# Tuning an antibody Fv against a bacterial DUF2188 domain-containing protein

Target, a bacterial DUF2188 domain-containing protein (possibly one domain of it): MKRADLDTVLTHDGREWVVRADGIEARGADWGELDESLRRALAGSGRYAPGSRVRVFMGFDFETLPRWLRQYHYHYFNRWVEIRV

Starting Fv, with heavy (H:) and light (L:) chains each numbered sequentially and unprefixed residues belonging to the target: VH: DVQLQESGPSLVKPSQTLSLTCSVTGDSVEEGMWSWIRKFPGNRLEYMGFVLVEWFKFYNPSLKSRISITRDTSKNQYYLDLNSVTTEDTATYYCANLHDAYWGQGTLVTVSA VL: DIVLTQSPATLSVTPGNSVSLSCRASQSVYSYLHWYQQKSHESPRLLIKYASTLHSGIPSRFSGSGSGTDFTLSINSVETEDFGMYFCQQDGTHLATFGGGTKLEIK

The two are predicted to dock like this:
């Protein structure tokens, strides 16, 4: 049963965390900055009313990990975040 | 066989930084989930955090701005720095790799004036 | 944080009898629940991984069961070397947490 309002793809490019969804991109050096960047992107998208709460799932793209990191369960990498627009 | 050994001061004054070293033999710190865990008086265990790679570390939110975990692959060591300690940071500190079931012997650190 | 509640806090047993130790999680940790033994002045020793998988070198009198929120460590025919502290630990999220422990002592 789905619980996310928005499903996204999470990666790290060596400098920043990156979250992507259809027409939305957010970045940050840490998860706090990433989440604030996402809030601004959602607010600017016009798809969410001001003050609405958006439950976001960030599924990490395991194909971007070195092979030895893939031995760890995806729950170490995946995130659930509630963003208030 | 893999061995983890903590080293560092046993007594630290309040407001100072607690710095510990974990020396690893028999395996490389370059790959793995390398952690610090502490045991308070009264047997409560607290997971402090891990380092996997330089861009992927996790710190217990209760410690967030005070803690740093780093590694030096050339020395095959990883480190704990805990800033602004108080007497409530008195504990036995363990380095550990929980995924591979490796633990150090533990080192008691007392924080007092 | 996921809180792990262990019960009982102390369990007195005569060697040769069997015991069960409980660990209850405040939310589902699926099967990411592990059991450790810690004797005085020693580091923790892994007994059971992923709820029910016996760790290499651990005697078969130890077993684990459960999933989700309710987990049990069973020791069949307790031996004198088994006395000490037992902790459960979860890593179903980024933040591992430990239970408060059960002390197994001689009756």
């Amino acid at each position: 049963m789905k619980r996310a309002d928005l499903d996204t793809v999470l990666t790290h490019d060596g400098r920043e965390w990156v979250v992507r969804a259809d027409g939305i991109e957010a970045r940050g050096a840490d998860w706090g900055e990433l989440d604030e960047s996402l809030r601004r992107a959602l607010a600017g998208s016009g798809r969410y009313a001001p003050g609405s709460r958006v439950r976001v799932f960030m599924g990490f793209d395991f194909e971007t990990l070195p092979r030895w990191l893939r031995q760890y369960h995806y729950h170490y990498f995946n995130r659930w975040v509630e963003i208030r627009v | 066989d893999v061995q983890l050994q903590e080293s560092g001061p046993s007594l630290v004054k309040p407001s100072q930084t607690l710095s510990l070293t974990c020396s690893v033999t028999g395996d490389s710190v370059e790959e793995g989930m390398w952690s610090w865990i502490r045991k308070f008086p009264g047997n409560r265990l607290e997971y402090m955090g891990f380092v996997l790679v330089e861009w992927f570390k996790f710190y217990n939110p209760s410690l967030k701005s005070r803690i740093s975990i780093t590694r030096d692959t050339s020395k095959n060591q990883y480190y704990l720095d805990l800033n602004s300690v108080t007497t409530e940071d008195t504990a036995t500190y363990y380095c550990a790799n929980l995924h591979d079931a490796y633990w150090g012997q533990g080192t008691l650190v007392t924080v007092s004036a | 944080d996921i809180v792990l509640t262990q019960s009982p806090a102390t369990l007195s047993v005569t060697p040769g009898n069997s015991v069960s130790l409980s660990c209850r999680a405040s939310q589902s940790v699926y099967s990411y629940l592990h059991w450790y033994q810690q004797k005085s002045h020693e580091s923790p020793r892994l007994l059971i991984k992923y709820a029910s998988t016996l760790h290499s070198g651990i005697p078969s009198r130890f077993s684990g069961s459960g999933s989700g929120t309710d987990f049990t460590l069973s020791i069949n025919s307790v031996e004198t070397e088994d006395f000490g502290m037992y902790f459960c630990q979860q890593d179903g999220t980024h933040l591992a947490t430990f239970g408060g422990g059960t002390k197994l002592e001689i009756k």

Every structure here is predicted, and every verdict on binding comes from scoring those models, not from measurement.

## 1. H:E31→G and L:D91→G

The mutant carrying H:E31→G and L:D91→G is predicted to diminish binding. H:E31 in CDR-H1 rests against target W68, while L:D91 in CDR-L3 hydrogen-bonds to Y76 and, through its backbone, to target H75. Glycines remove both side chains and may loosen the loops. The mutant has no reliable pose, and either mutation could be responsible.

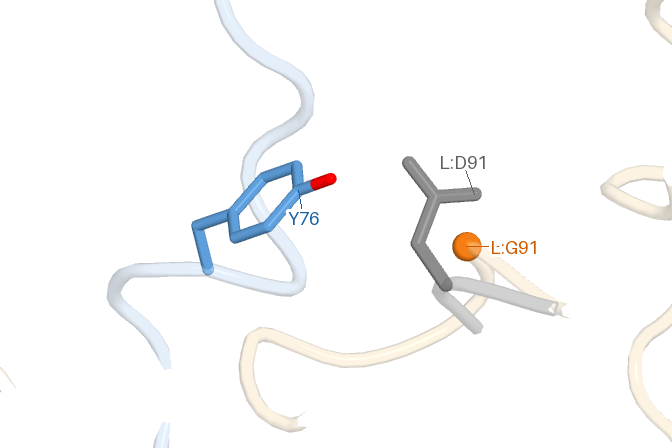
L:D91→G near target Y76, overlaid on the incumbent's pose, with the old side chain gray, the new residue orange and the target blue. The close-ups each come from a single predicted structure, whose polar contacts are dashed; a bond that most other predictions lack is treated as absent in the text.

## 2. L:D91→K and L:H94→L

Combining L:D91→K with L:H94→L is inferior by the score. In the incumbent, L:H94 touches W31 and Y76 and hydrogen-bonds to the Y76 backbone. Leucine's side chain cannot form that bond, and lysine replaces the short acceptor at L:91 with a long, positive donor. Both alter how CDR-L3 could meet Y76, but the model is too uncertain to separate their effects.

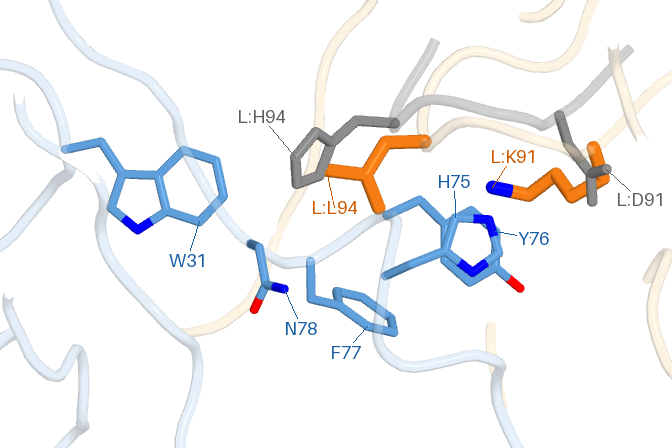
L:D91→K and L:H94→L beside target W31, H75, Y76 and F77.

## 3. H:L52→T

H:L52→T is expected to reduce affinity. This CDR-H2 leucine nestles among W68, L69, Y72 and F77, a hydrophobic patch of the target. Threonine is shorter and brings a hydroxyl, so it probably fills the space poorly, although no dependable pose emerges to show this.

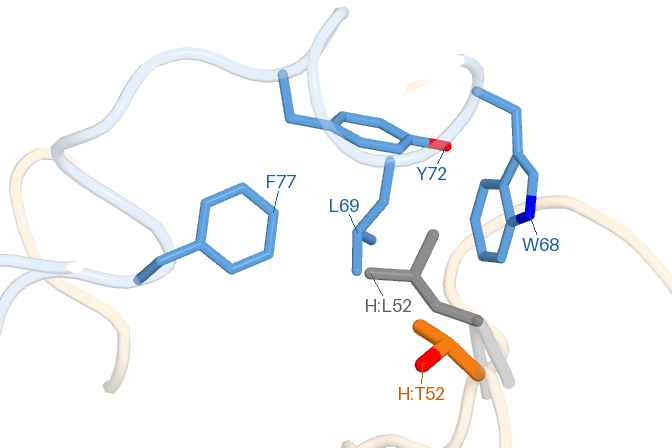
H:L52→T among target W68, L69, Y72 and F77.

## 4. H:L52→A

With H:L52→A, the mutant is inferior to the incumbent by the score. Alanine is nonpolar but offers only a methyl group to the patch that leucine fills, and its complex is also uncertain. Together with the threonine result, this suggests that size matters here and that avoiding polarity is not enough.

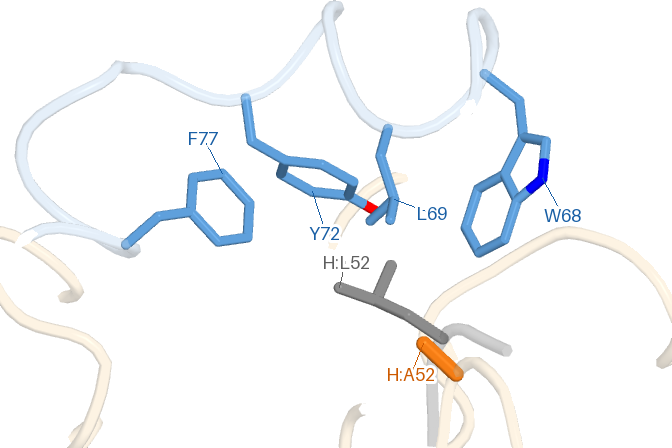
H:L52→A among target W68, L69, Y72 and F77.

## 5. H:E30→S and H:E31→Y

The pair H:E30→S and H:E31→Y is predicted to diminish binding. H:E30 only grazes W68, whereas H:E31 lies against it. A tyrosine could in principle stack on that tryptophan, yet the prediction settles on no clear arrangement. The old contacts do not explain the loss or assign it to either mutation.

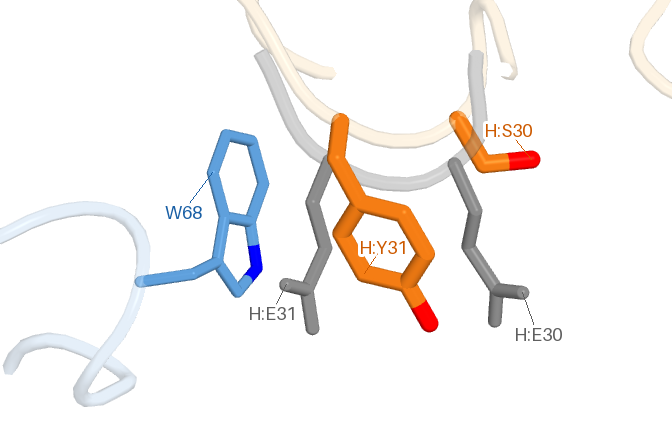
H:E30→S and H:E31→Y next to target W68.

## 6. H94→V in the light chain

By the score, L:H94→V is inferior. Valine gives up histidine's hydrogen bond to the Y76 backbone and has less reach toward W31 and Y76. With the mutant's position unresolved, it is unclear whether the lost bond or the short, branched shape matters more.

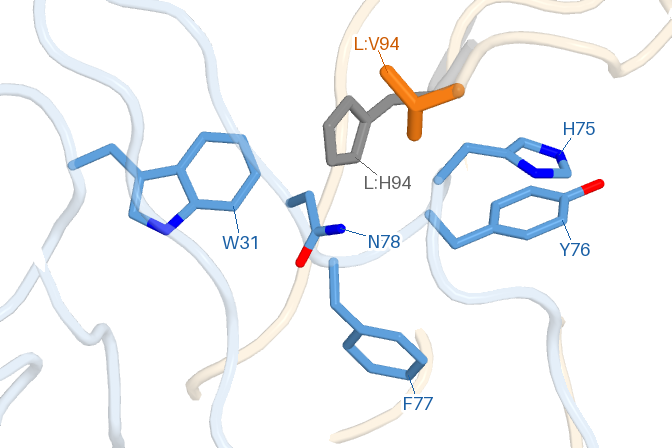
L:H94→V beside target W31, H75, Y76 and F77.

## 7. H:E31→K

H:E31→K is expected to enhance affinity, and this mutant becomes the incumbent. Lysine lies against W68 just as glutamate does, so the contacts alone do not explain the gain. One plausible reason is that its long carbon chain and positive tip suit the electron-rich indole ring better than a carboxylate does.

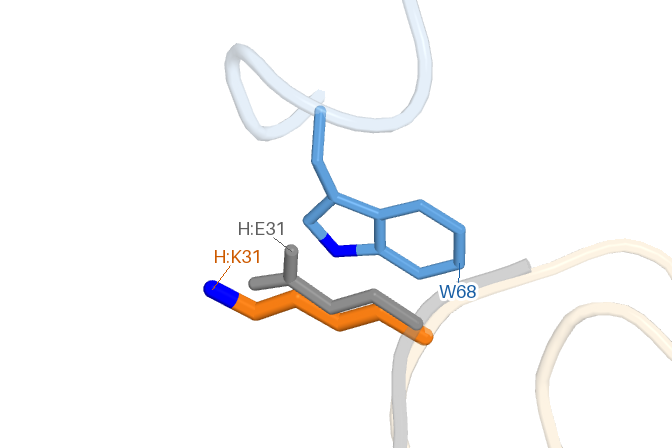
H:E31→K next to target W68.

## 8. L:G92→H and L:H94→L

Adding L:G92→H and L:H94→L is predicted to diminish binding sharply. In the new incumbent, L:G92 brushes target H75, and L:H94 hydrogen-bonds to the backbones of H75 and Y76. The mutant adds a ring where there is no side chain and removes the polar group two residues along. It cannot be placed with confidence, so neither mutation can be singled out.

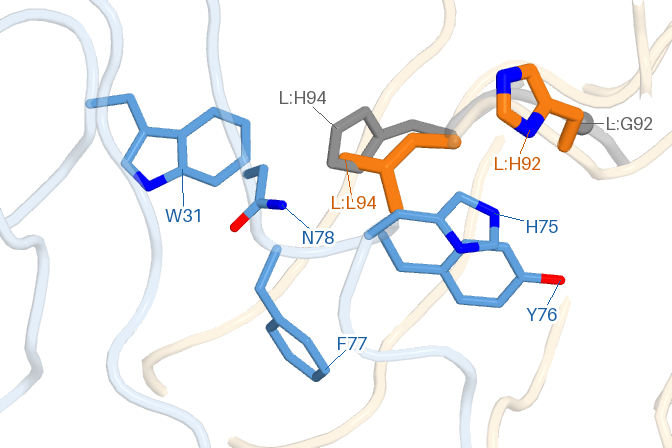
L:G92→H and L:H94→L beside target W31, H75, Y76 and F77.

## 9. H:M33→W and H:V53→T

The mutant with H:M33→W and H:V53→T is far inferior by the score. H:M33 in CDR-H1 contacts Y72 and Y76, and its backbone hydrogen-bonds to Y72. H:V53 in CDR-H2 leans on W68. Threonine keeps valine's shape but sets a hydroxyl against that ring, while tryptophan adds bulk. Without a trustworthy pose, the cause stays open.

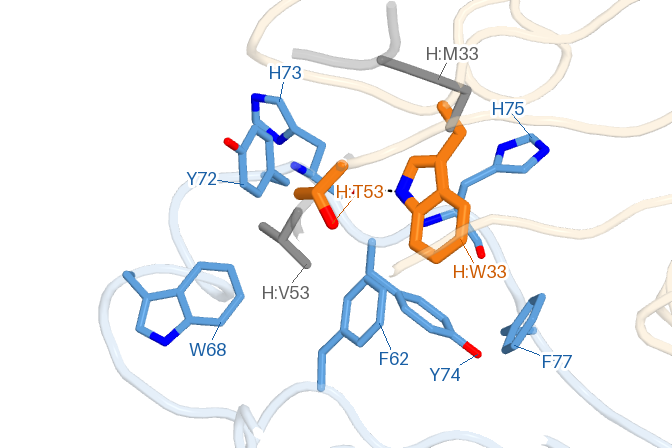
H:M33→W and H:V53→T with target W68, Y72, H73 and F77.

## 10. L:G92→F and L:T93→V

A large reduction in affinity is expected from L:G92→F with L:T93→V. Both original residues make only glancing contact with target H75, and L:T93 also with Y76. The mutant has no convincing pose. Light contact need not mean spare room: these residues may set the shape of CDR-L3, which a bulky, more hydrophobic pair could disturb.

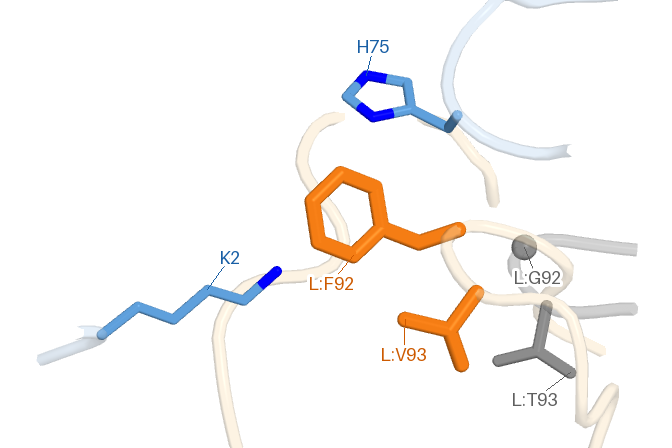
L:G92→F and L:T93→V with target K2 and H75.

## 11. H:V53→N and H:F56→L

Together, H:V53→N and H:F56→L are predicted to diminish binding greatly. H:F56 in CDR-H2 sits in an aromatic cluster of W17, W31, Y76 and F77, where leucine would offer no flat ring. Asparagine meanwhile makes the contact with W68 polar. Either could plausibly weaken the loop's hold, and the modelled complex is too doubtful to say which.

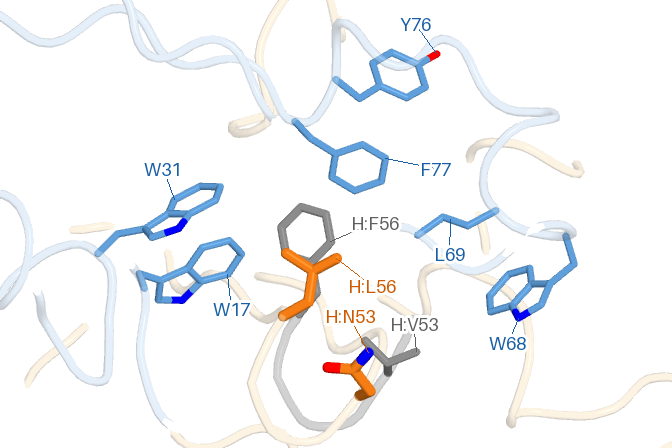
H:V53→N and H:F56→L with target W17, W31, W68, Y76 and F77.

## 12. H:F50→L and L:G92→D

H:F50→L paired with L:G92→D is markedly inferior by the score. The CDR-H2 phenylalanine presses on Y76, and leucine removes that ring-to-ring contact. Aspartate adds a side chain and a second negative charge beside L:D91, near target H75. No credible pose is found, and the two effects remain entangled.

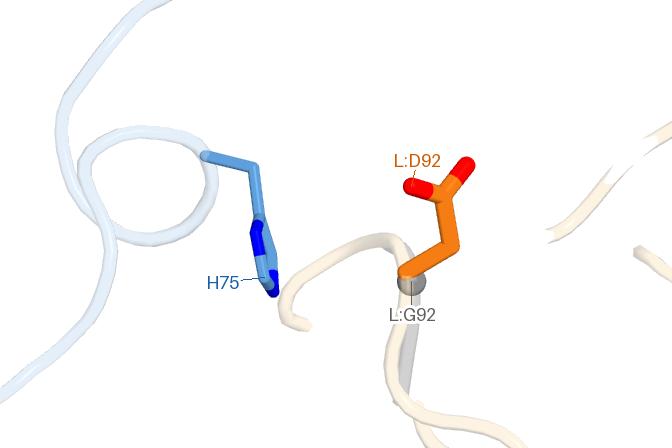
L:G92→D near target H75, overlaid on the incumbent's pose.

## 13. H:M33→W and H:F56→Y

H:M33→W with H:F56→Y is predicted to boost binding, making this mutant the incumbent. H:W33 still contacts Y72 and Y76, though the backbone hydrogen bond to Y72 disappears. H:Y56 keeps its ring against W17, W31 and F77 and now hydrogen-bonds to the Y76 backbone.

The surroundings adjust too. H:H99 and L:Y32 gain contact with Y76, the L:G92 backbone bonds to target H75, and H:L52 loses touch with Y72. A closer fit around Y76 may explain the gain, though neither mutation can claim it alone. Since tryptophan is tolerated here, suspicion for mutant 9 shifts toward H:V53→T.

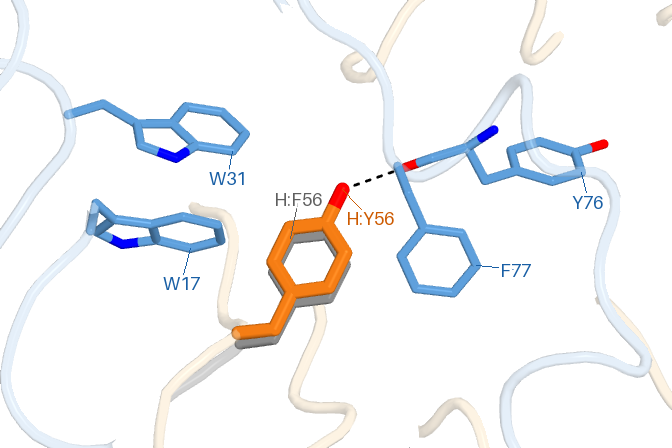
H:F56→Y among target W17, W31, Y76 and F77.

## 14. L:G92→H

On its own, L:G92→H is expected to reduce affinity. The histidine keeps glycine's backbone bond to target H75 and adds a further hydrogen bond and packing there. Elsewhere, L:Y50 gains a hydrogen bond to Y76, while H:W55 loses contact with L65. Extra contacts thus need not mean a better design. A side chain here may strain the loop or shift the Fv, which would fit the other replacements of this glycine.

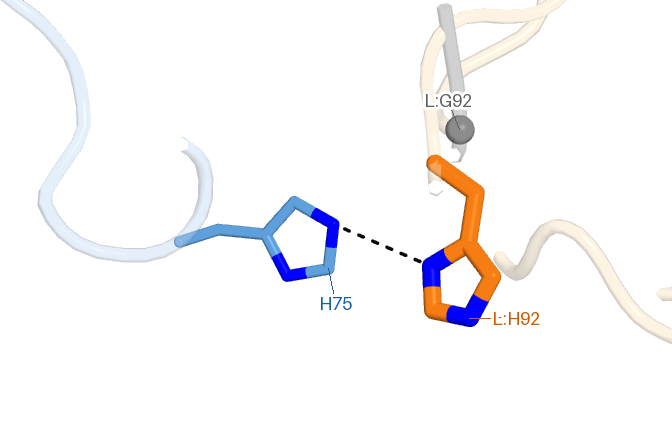
L:G92→H next to target H75.

## 15. H:V53→T and L:H94→L

Binding is predicted to diminish steeply with H:V53→T and L:H94→L. The incumbent's valine touches W68, and its histidine touches W31 and bonds to the Y76 backbone. The mutant's placement is unreliable. Every polar replacement of H:V53 so far accompanies a large drop, hinting that W68 prefers a nonpolar neighbor here, but each comes with a second mutation.

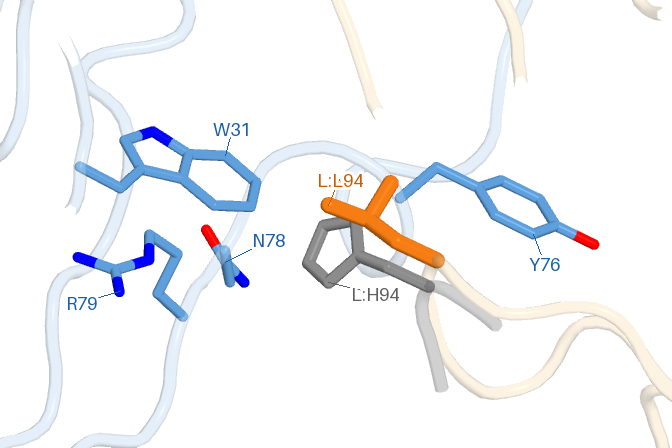
L:H94→L near target W31, Y76, N78 and R79, overlaid on the incumbent's pose.

## 16. H:G32→S and L:D91→E

The combination of H:G32→S and L:D91→E is far inferior by the score. H:G32 in CDR-H1 skims W68 and Y72, where even serine might crowd the loop. Glutamate keeps aspartate's charge, but its extra carbon could misalign the hydrogen bond to Y76. Both ideas are tentative, since the model gives no firm pose.

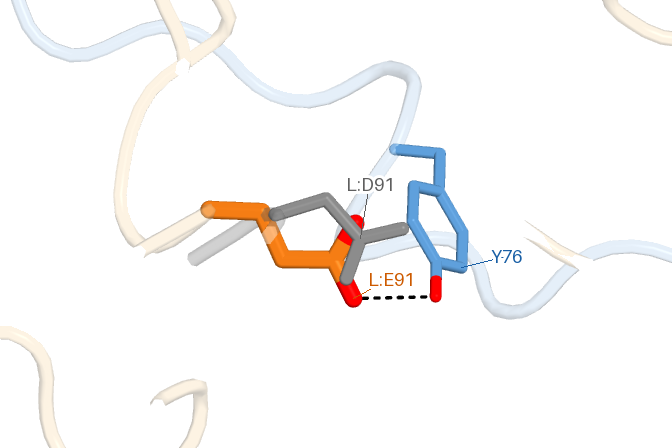
L:D91→E near target Y76.

## 17. L:T93→N and L:H94→L

L:T93→N with L:H94→L is expected to enhance affinity, and the mutant replaces the incumbent. Asparagine, like threonine, only skirts target H75. Leucine gives up the bond to the Y76 backbone but nestles against both W31 and Y76, a hydrophobic fit that the shorter valine may not reach.

The same leucine appears in the inferior mutants 2, 8 and 15, each time with a different partner. Those partners may cause the losses, or asparagine may help the loop present leucine. The gain can be credited only to the pair.

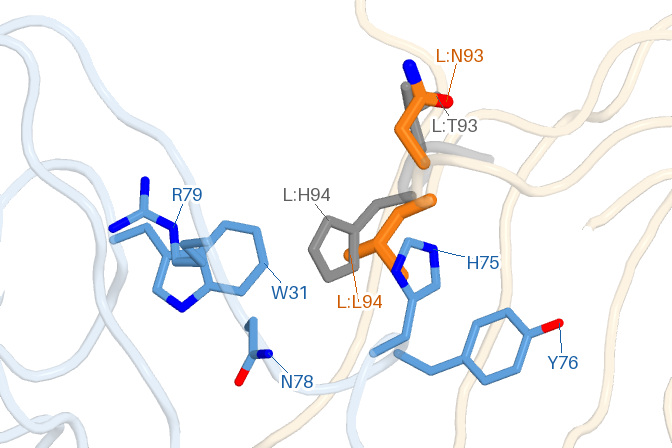
L:T93→N and L:H94→L beside target W31, H75 and Y76.

## The resulting Fv

Mutant 17 is the best design overall, with this sequence: VH: DVQLQESGPSLVKPSQTLSLTCSVTGDSVEKGWWSWIRKFPGNRLEYMGFVLVEWYKFYNPSLKSRISITRDTSKNQYYLDLNSVTTEDTATYYCANLHDAYWGQGTLVTVSA VL: DIVLTQSPATLSVTPGNSVSLSCRASQSVYSYLHWYQQKSHESPRLLIKYASTLHSGIPSRFSGSGSGTDFTLSINSVETEDFGMYFCQQDGNLLATFGGGTKLEIK

It carries H:E31→K, H:M33→W, H:F56→Y, L:T93→N and L:H94→L. It is far superior to the start by the score, and its interface is predicted with confidence.

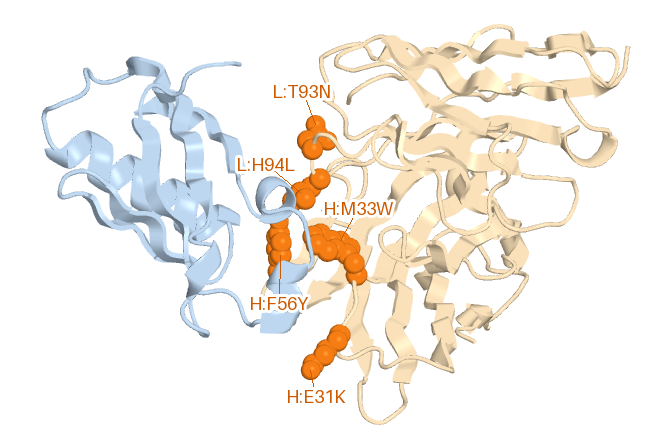
The final complex, with the target pale blue, the Fv pale orange and the side chains that differ from the start as orange spheres.

## What this target wants from a binder

The predictions favor a heavy chain that covers the target's aromatic surface with large side chains. H:L52 fits against W68, L69 and F77, and smaller residues there are disfavored. W68 also takes nonpolar H:V53 and prefers lysine to glutamate at H:31. H:W55 spans H12, W17, F60, L65 and L69, though it is never varied. At H:56 the models favor a ring against W17, W31 and F77, with tyrosine also bonding to the Y76 backbone.

Target Y76 is the hub where the chains meet. H:W33 and H:H99 contact it and Y72, while L:Y32 touches it and bonds to target H73. In CDR-L3, the favored pattern is a short acid at L:91 to bond with Y76, glycine at L:92 for a backbone bond to target H75, and leucine at L:94 against W31 and Y76, accompanied by L:N93.

The predictions argue most directly against shrinking H:L52, placing valine at L:94 or placing histidine at L:92. On the weaker evidence of paired mutations, they also discourage polar residues at H:53, removing the rings at H:50 and H:56, and replacing H:G32 or L:D91.